Student: The target is the uncharacterized protein MG337 homolog from Mycoplasma pneumoniae.

Target sequence: MDRKIREQIIAIYSNLQHKQDLTQFAHCLTTKADDNCEDFFNLGLQFQNNQLTALGFNGEGCIISTIASELTLSALEGKTIKEAIVLLEQFMEAVQTGSLSTPLPQALQLLWDFQIDQKRLNCLLLTPQNLLQWLKDFSH

Starting nanobody, numbered sequentially along the chain: QLQLVESGGGLVQAGGSLRLSCTASGSTGAMGWFRQGPGKEREFVAVIFVGDGETYYVDSVKGRFTISRDNAKNTLYLQMNSLKSEDTAVYYCAASRGAYSPMRYWGKGTRVTVSS

Computed backbone of the complex, before any changes:
Amino acid sequence: MDRKIREQIIAIYSNLQHKQDLTQFAHCLTTKADDNCEDFFNLGLQFQNNQLTALGFNGEGCIISTIASELTLSALEGKTIKEAIVLLEQFMEAVQTGSLSTPLPQALQLLWDFQIDQKRLNCLLLTPQNLLQWLKDFSH
Amino acid sequence: QLQLVESGGGLVQAGGSLRLSCTASGSTGAMGWFRQGPGKEREFVAVIFVGDGETYYVDSVKGRFTISRDNAKNTLYLQMNSLKSEDTAVYYCAASRGAYSPMRYWGKGTRVTVSS
Repeated sequence: MDRKIREQIIAIYSNLQHKQDLTQFAHCLTTKADDNCEDFFNLGLQFQNNQLTALGFNGEGCIISTIASELTLSALEGKTIKEAIVLLEQFMEAVQTGSLSTPLPQALQLLWDFQIDQKRLNCLLLTPQNLLQWLKDFSH
Repeated sequence: QLQLVESGGGLVQAGGSLRLSCTASGSTGAMGWFRQGPGKEREFVAVIFVGDGETYYVDSVKGRFTISRDNAKNTLYLQMNSLKSEDTAVYYCAASRGAYSPMRYWGKGTRVTVSS
């Protein structure tokens, strides 16, 4: 991993803006572990007028899953449910195919630019995947 | 269980130097230092990645603090130079099993007091 990229990752990890107590959030979920990532995060979501007005997380995980949670939540703040689903689908497709065809919001673009190693992809996608599934279920 | 034991804290005059040590009882992927000042939240200070020896620092200590590790002794060091009153804190050693695994293991801390 490039030294400049690792320095940016440590900077984000050292100053998490969305890590907080979730007792004031109307909707909470816990990420579902998979075979290659055993990290757990609790995620909180607040909606008003079909817009994500606040997002937060807590729990513990590796550096990669933690910064992915922070940057994903940062990118989704203020988005409608439909916009959030589209963005998460675009990000996950880009990561899975190795190719980005459309610009992403700044926080997700930064996460993409880190070029996370393929053996860390399950940790990278933990929060995006769980949020995407939850938002689809919620809007159905 | 991985155990971490810090030493080397104390009282030091502003502008002075101090060296902290931390011995780990087992293998580690990353080791680092955090600190908690009076009435403040714990903050990151420095980390070293054991596999490639790369080091990273919070901006406020760059150029003044040096993190290093003796692989044979499984011992982490923090050389603190040009100490300032804002460096007064309890310093914690932290470690992870893998390079990007959670910092799950923590020492009990060692107190550093910088007097003017």

Tutor: Every complex we discuss is a model, and every binding outcome is predicted rather than measured.

Student: The first mutant carries S101Y, in the binder's CDR3 loop. What happens?

Tutor: The starting design has no reliable placement on the target, so the partners of S101 are unknown. The replacement is computed to be unfavorable. The mutant's placement is also uncertain, leaving no contacts to explain why.

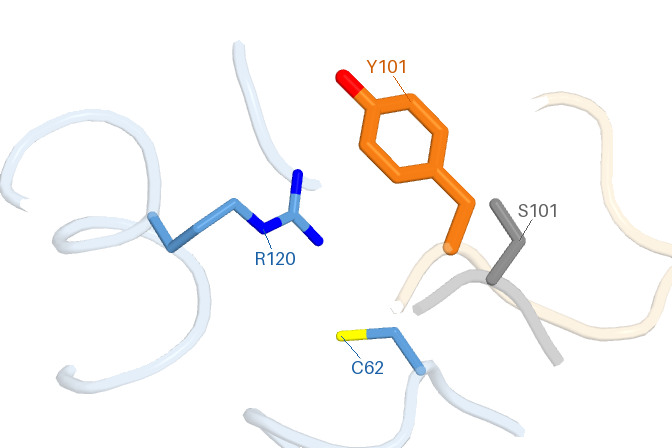
Binder S101Y near target C62 and R120, with the old side chain gray, the new one orange and target residues blue. The close-ups each come from a single predicted structure, whose polar contacts are dashed; the description keeps to bonds found in a majority of the models.

Student: What about Y100L, next door in the starting design?

Tutor: Y100 likewise has no trustworthy contacts. Leucine is expected to hurt. It removes the ring and hydroxyl, but the complex stays too uncertain to say whether either matters.

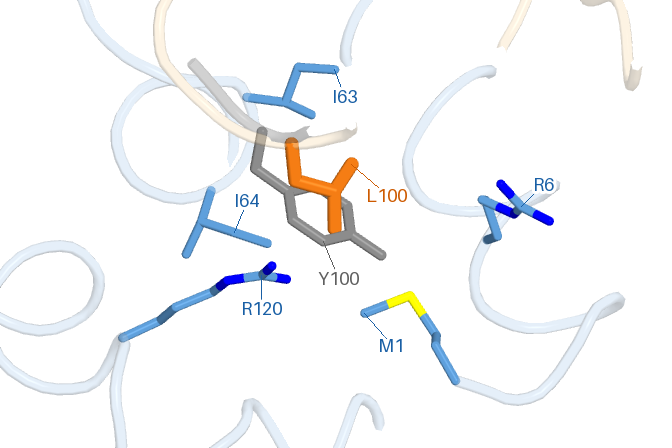
Binder Y100L with target M1, R6, I63, I64 and R120.

Student: And a negative charge there, Y100D?

Tutor: This mutant is predicted to bind more weakly than the start. No dependable binding arrangement emerges to suggest a reason.

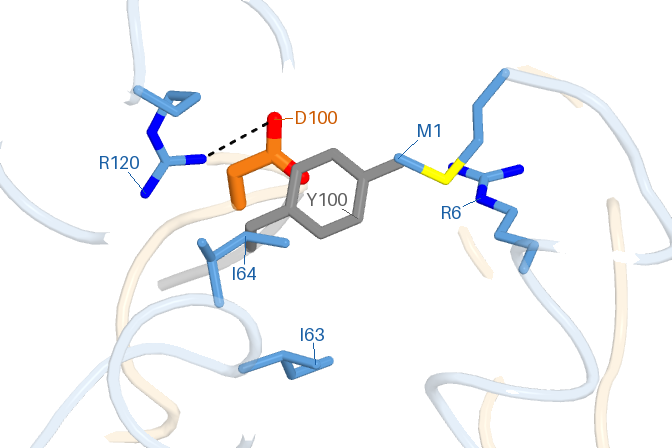
Binder Y100D with target M1, R6, I63, I64 and R120.

Student: Suppose F49R and E54K in CDR2 come together with S101P.

Tutor: None of the original residues has known partners. The combination is computed to be unfavorable. It makes CDR2 more positive and constrains CDR3, but the placement remains unresolved and no single replacement can be blamed.

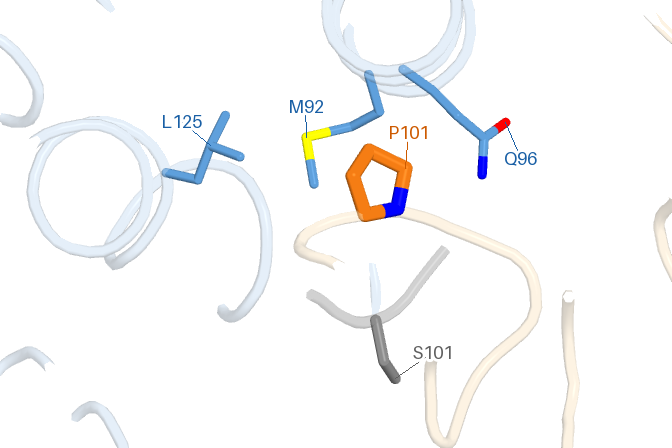
Binder S101P with target M92, Q96 and L125, the old binder laid onto the new pose.

Student: How does Y100T fare?

Tutor: Trading that unplaced tyrosine for a small, polar threonine is expected to hurt, again without reliable contacts to interpret. The start remains the working design.

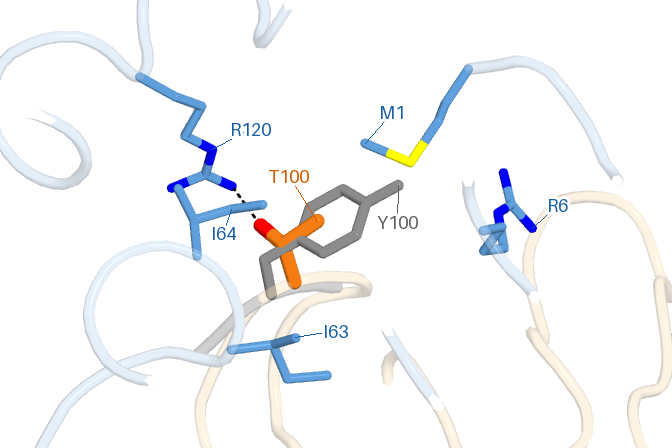
Binder Y100T with target M1, R6, I63, I64 and R120.

Student: What about A30L in CDR1, with Y100W and M103F in CDR3?

Tutor: The three old residues have no assignable contacts. This mutant is predicted to bind far more tightly and becomes the working design. It now has a defined position, with W100 lying against target M1, R6, I63, I64 and R120. Binder L30 grazes target I63, and binder F103 grazes target Y13. Tryptophan's broad ring plausibly suits those hydrophobic side chains and long arginine stems, though the gain belongs to all three replacements together.

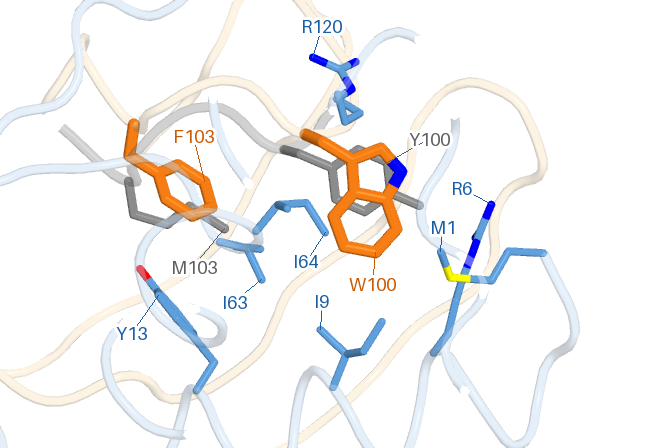
Binder Y100W and M103F with target M1, R6, I9, Y13, I63, I64 and R120.

Student: On that background, what do F49Y, D52E and F103V do?

Tutor: Binder F49 rests against target R6, D52 forms a salt bridge with the same arginine, and F103 lightly meets target Y13. The set is computed to be strongly unfavorable, and the defined placement is lost. An added hydroxyl and a longer acid may disturb the fit around R6, or valine may be too small; the effects cannot be separated.

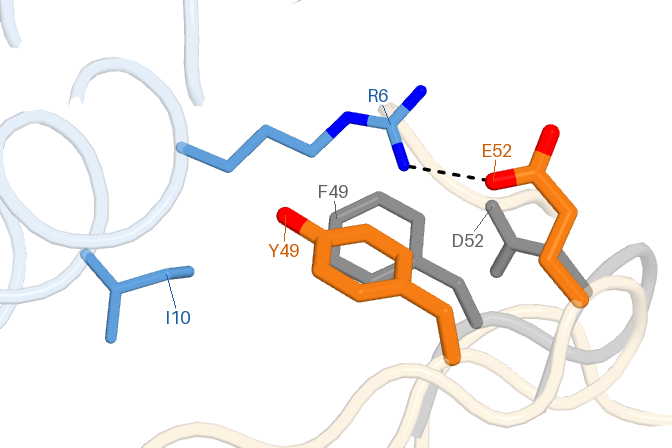
Binder F49Y and D52E with target R6 and I10.

Student: And S96A, near the base of CDR3?

Tutor: S96 makes no consistent contact with the target. Alanine is expected to help greatly and joins the working design. It makes no consistent contact either, but binder framework residue F34 now meets target Y13. The benefit is probably indirect, perhaps because removing the hydroxyl changes how the loop sits.

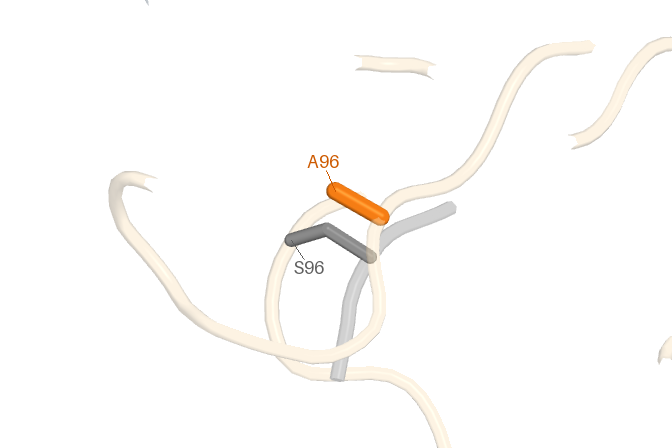
Binder S96A, with no target residue close enough to be drawn.

Student: What if E54D shortens an acid in CDR2?

Tutor: E54 lies along target R3 and forms a salt bridge with target R6. The mutant is predicted to bind more weakly. Aspartate pairs with both arginines, but binder F49, P102 and F103 lose their contacts with target I10, G61 and Y13, respectively. The extra salt bridge seems to cost more in packing than it returns.

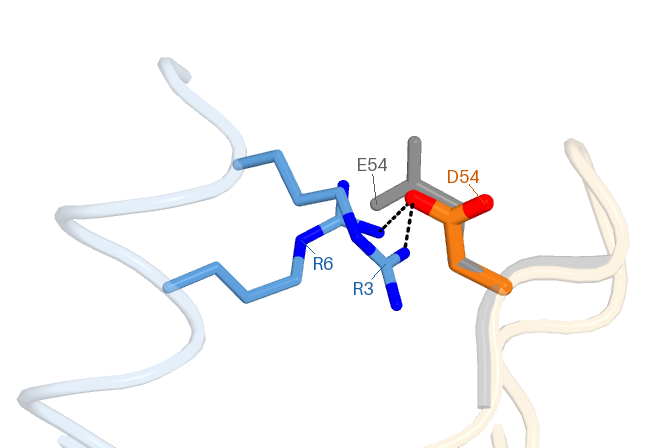
Binder E54D with target R3 and R6.

Student: How about D52Y, Y56D and S101K together?

Tutor: D52 pairs with target R6. Y56, just past CDR2, covers target R6, E7 and I10, while S101 brushes target C62. These replacements are expected to hurt badly. Y52 contacts R6 without a salt bridge, and K101 still only brushes C62. D56 meets target I10, A11 and S14, hydrogen bonding to the A11 backbone.

The binder appears to shift: its L30 and F49 settle against target I63, while its F34, F44 and F49 leave target Y13, I10 and R6, respectively. Binder E41 also approaches the like-charged target D21. Lost charge pairing, lost aromatic packing and repulsion could all contribute.

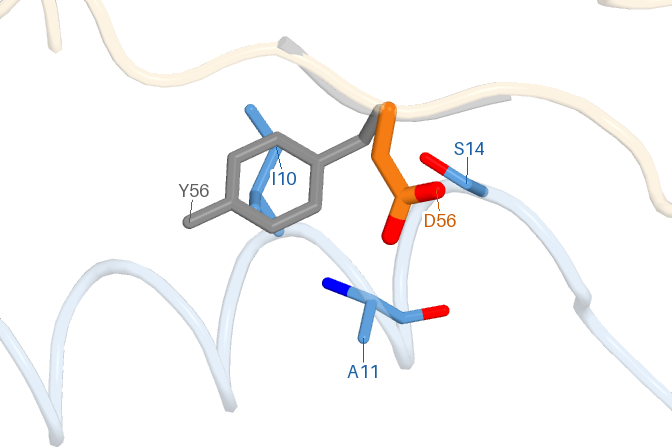
Binder Y56D with target I10, A11 and S14, the old binder laid onto the new pose.

Student: What follows from L30A, S101H and R104D?

Tutor: L30 and S101 only skim target I63 and C62, respectively, and R104 leans on target E38. This mutant is predicted to bind far more weakly and has no reliable placement. An aspartate near E38 could be repelled, but that replacement is not isolated here.

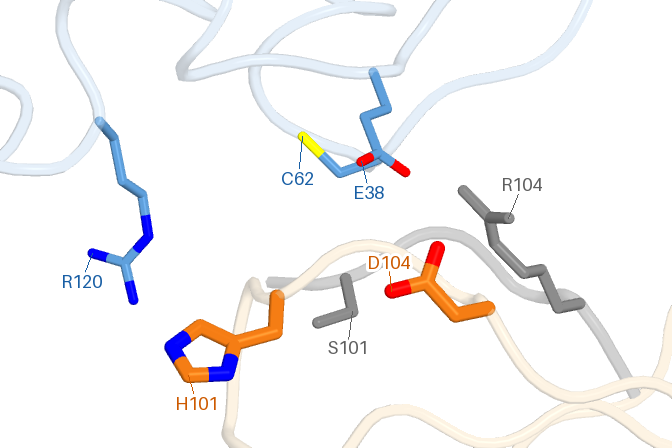
Binder S101H and R104D with target E38, C62 and R120.

Student: And W100E alone?

Tutor: W100 spans target M1, R6, I63, I64 and R120. Glutamate is computed to be roughly neutral, so the working design keeps tryptophan. E100 lies against R120 and forms a salt bridge with it. Binder T55 gains a backbone hydrogen bond to target R3, and binder R104 a salt bridge with target E60, while binder F34 leaves target Y13. Polar contacts apparently offset the lost packing, so a large ring is not the only option in this background.

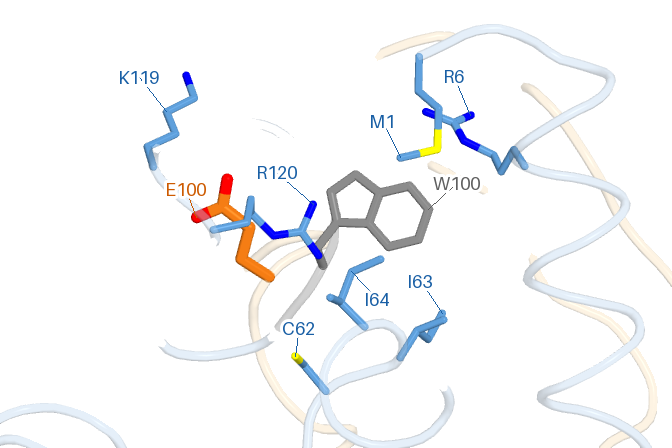
Binder W100E with target M1, R6, C62, I63, I64, K119 and R120.

Student: What does S101G do?

Tutor: S101 has only a glancing contact with target C62. Glycine is computed to be favorable and enters the working design. The C62 contact stays slight and binder F34 loses target Y13, but binder W100 gains a backbone-to-backbone hydrogen bond with target I63. Glycine's flexibility may let the loop adopt the shape that bond needs.

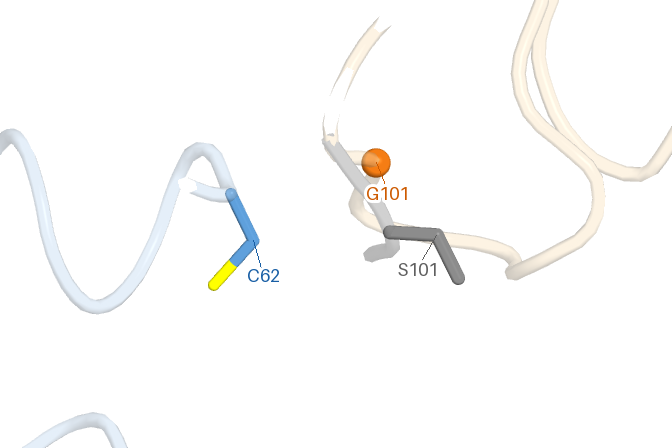
Binder S101G with target C62.

Student: What about F49Y, W100Y and R104S?

Tutor: F49 contacts target R6 and I10. W100 sits among target M1, R6, I9, I63, I64 and R120 and makes that backbone bond, while R104 just reaches target E38 and D39. The combination is expected to hurt greatly, and the placement becomes uncertain. Both mutants containing F49Y fare badly, hinting that the hydroxyl fits poorly, but each carries other replacements too.

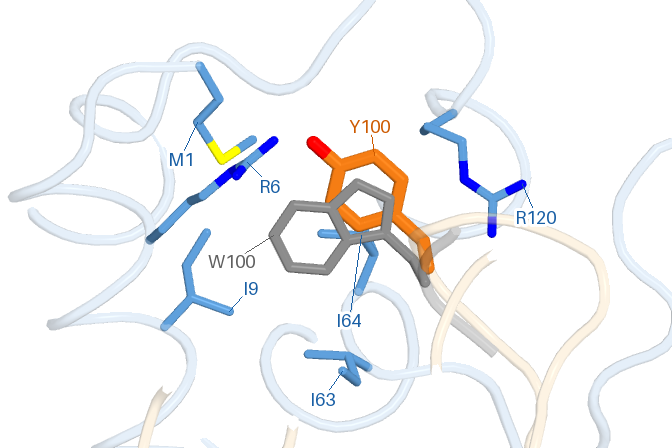
Binder W100Y with target M1, R6, I9, I63, I64 and R120.

Student: And L30F, Y56K and R104N?

Tutor: L30 grazes target I63, and R104 grazes target E38 and D39. Y56 hydrogen bonds to target R3 and lies across R3, R6, E7 and I10. The mutant is predicted to bind much more weakly, with no dependable arrangement. Lysine would remove the ring and bring positive charge near two target arginines, a plausible cause, though the other replacements may matter.

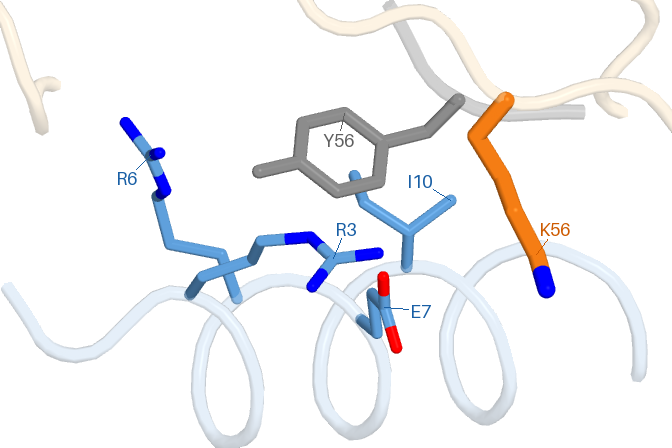
Binder Y56K with target R3, R6, E7 and I10.

Student: Which design comes out best overall?

Tutor: The one carrying A30L, S96A, Y100W, S101G and M103F. It is predicted to bind far more tightly than the start, with a confidently modeled interface.

Its sequence: QLQLVESGGGLVQAGGSLRLSCTASGSTGLMGWFRQGPGKEREFVAVIFVGDGETYYVDSVKGRFTISRDNAKNTLYLQMNSLKSEDTAVYYCAAARGAWGPFRYWGKGTRVTVSS

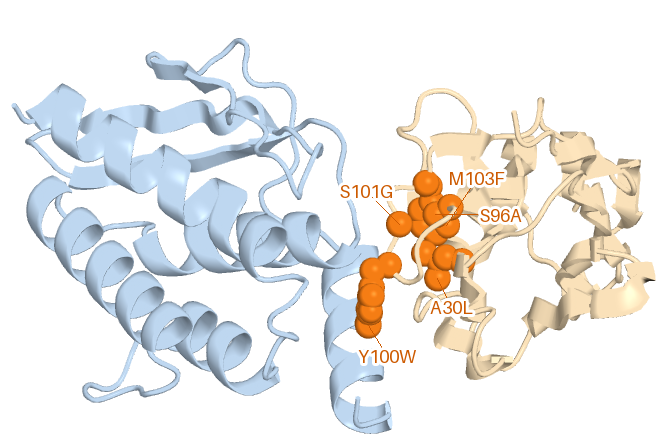
The whole final complex, with the target pale blue, the binder pale orange and side chains that differ from the start as orange spheres.

Student: So what does this target want from a binder?

Tutor: The predictions favor acids and aromatic rings along the target's helix from R3 to S14. Binder D52 and E54 pair with target R6, and E54 also with R3, with glutamate preferred over aspartate at 54. Binder F49 and Y56 cover target R6 and I10. Binder F44, V47, V58 and F103 supply nonpolar surface around target I10, Y13 and S14.

In CDR3, the models favor tryptophan at 100 against the patch around target I63 and I64, although glutamate pairing with target R120 does about as well where tried. They also favor small residues that may shape the loop, alanine at 96 and glycine at 101, with P102 resting on target G61 and C62.

The predictions argue against gaining a salt bridge at the expense of packing. More tentatively, since the evidence comes mostly from combined replacements, they discourage bulk at 101, a hydroxyl at 49, losing the acid at 52 or the ring at 56, and placing like charges near target R3, R6 or E38.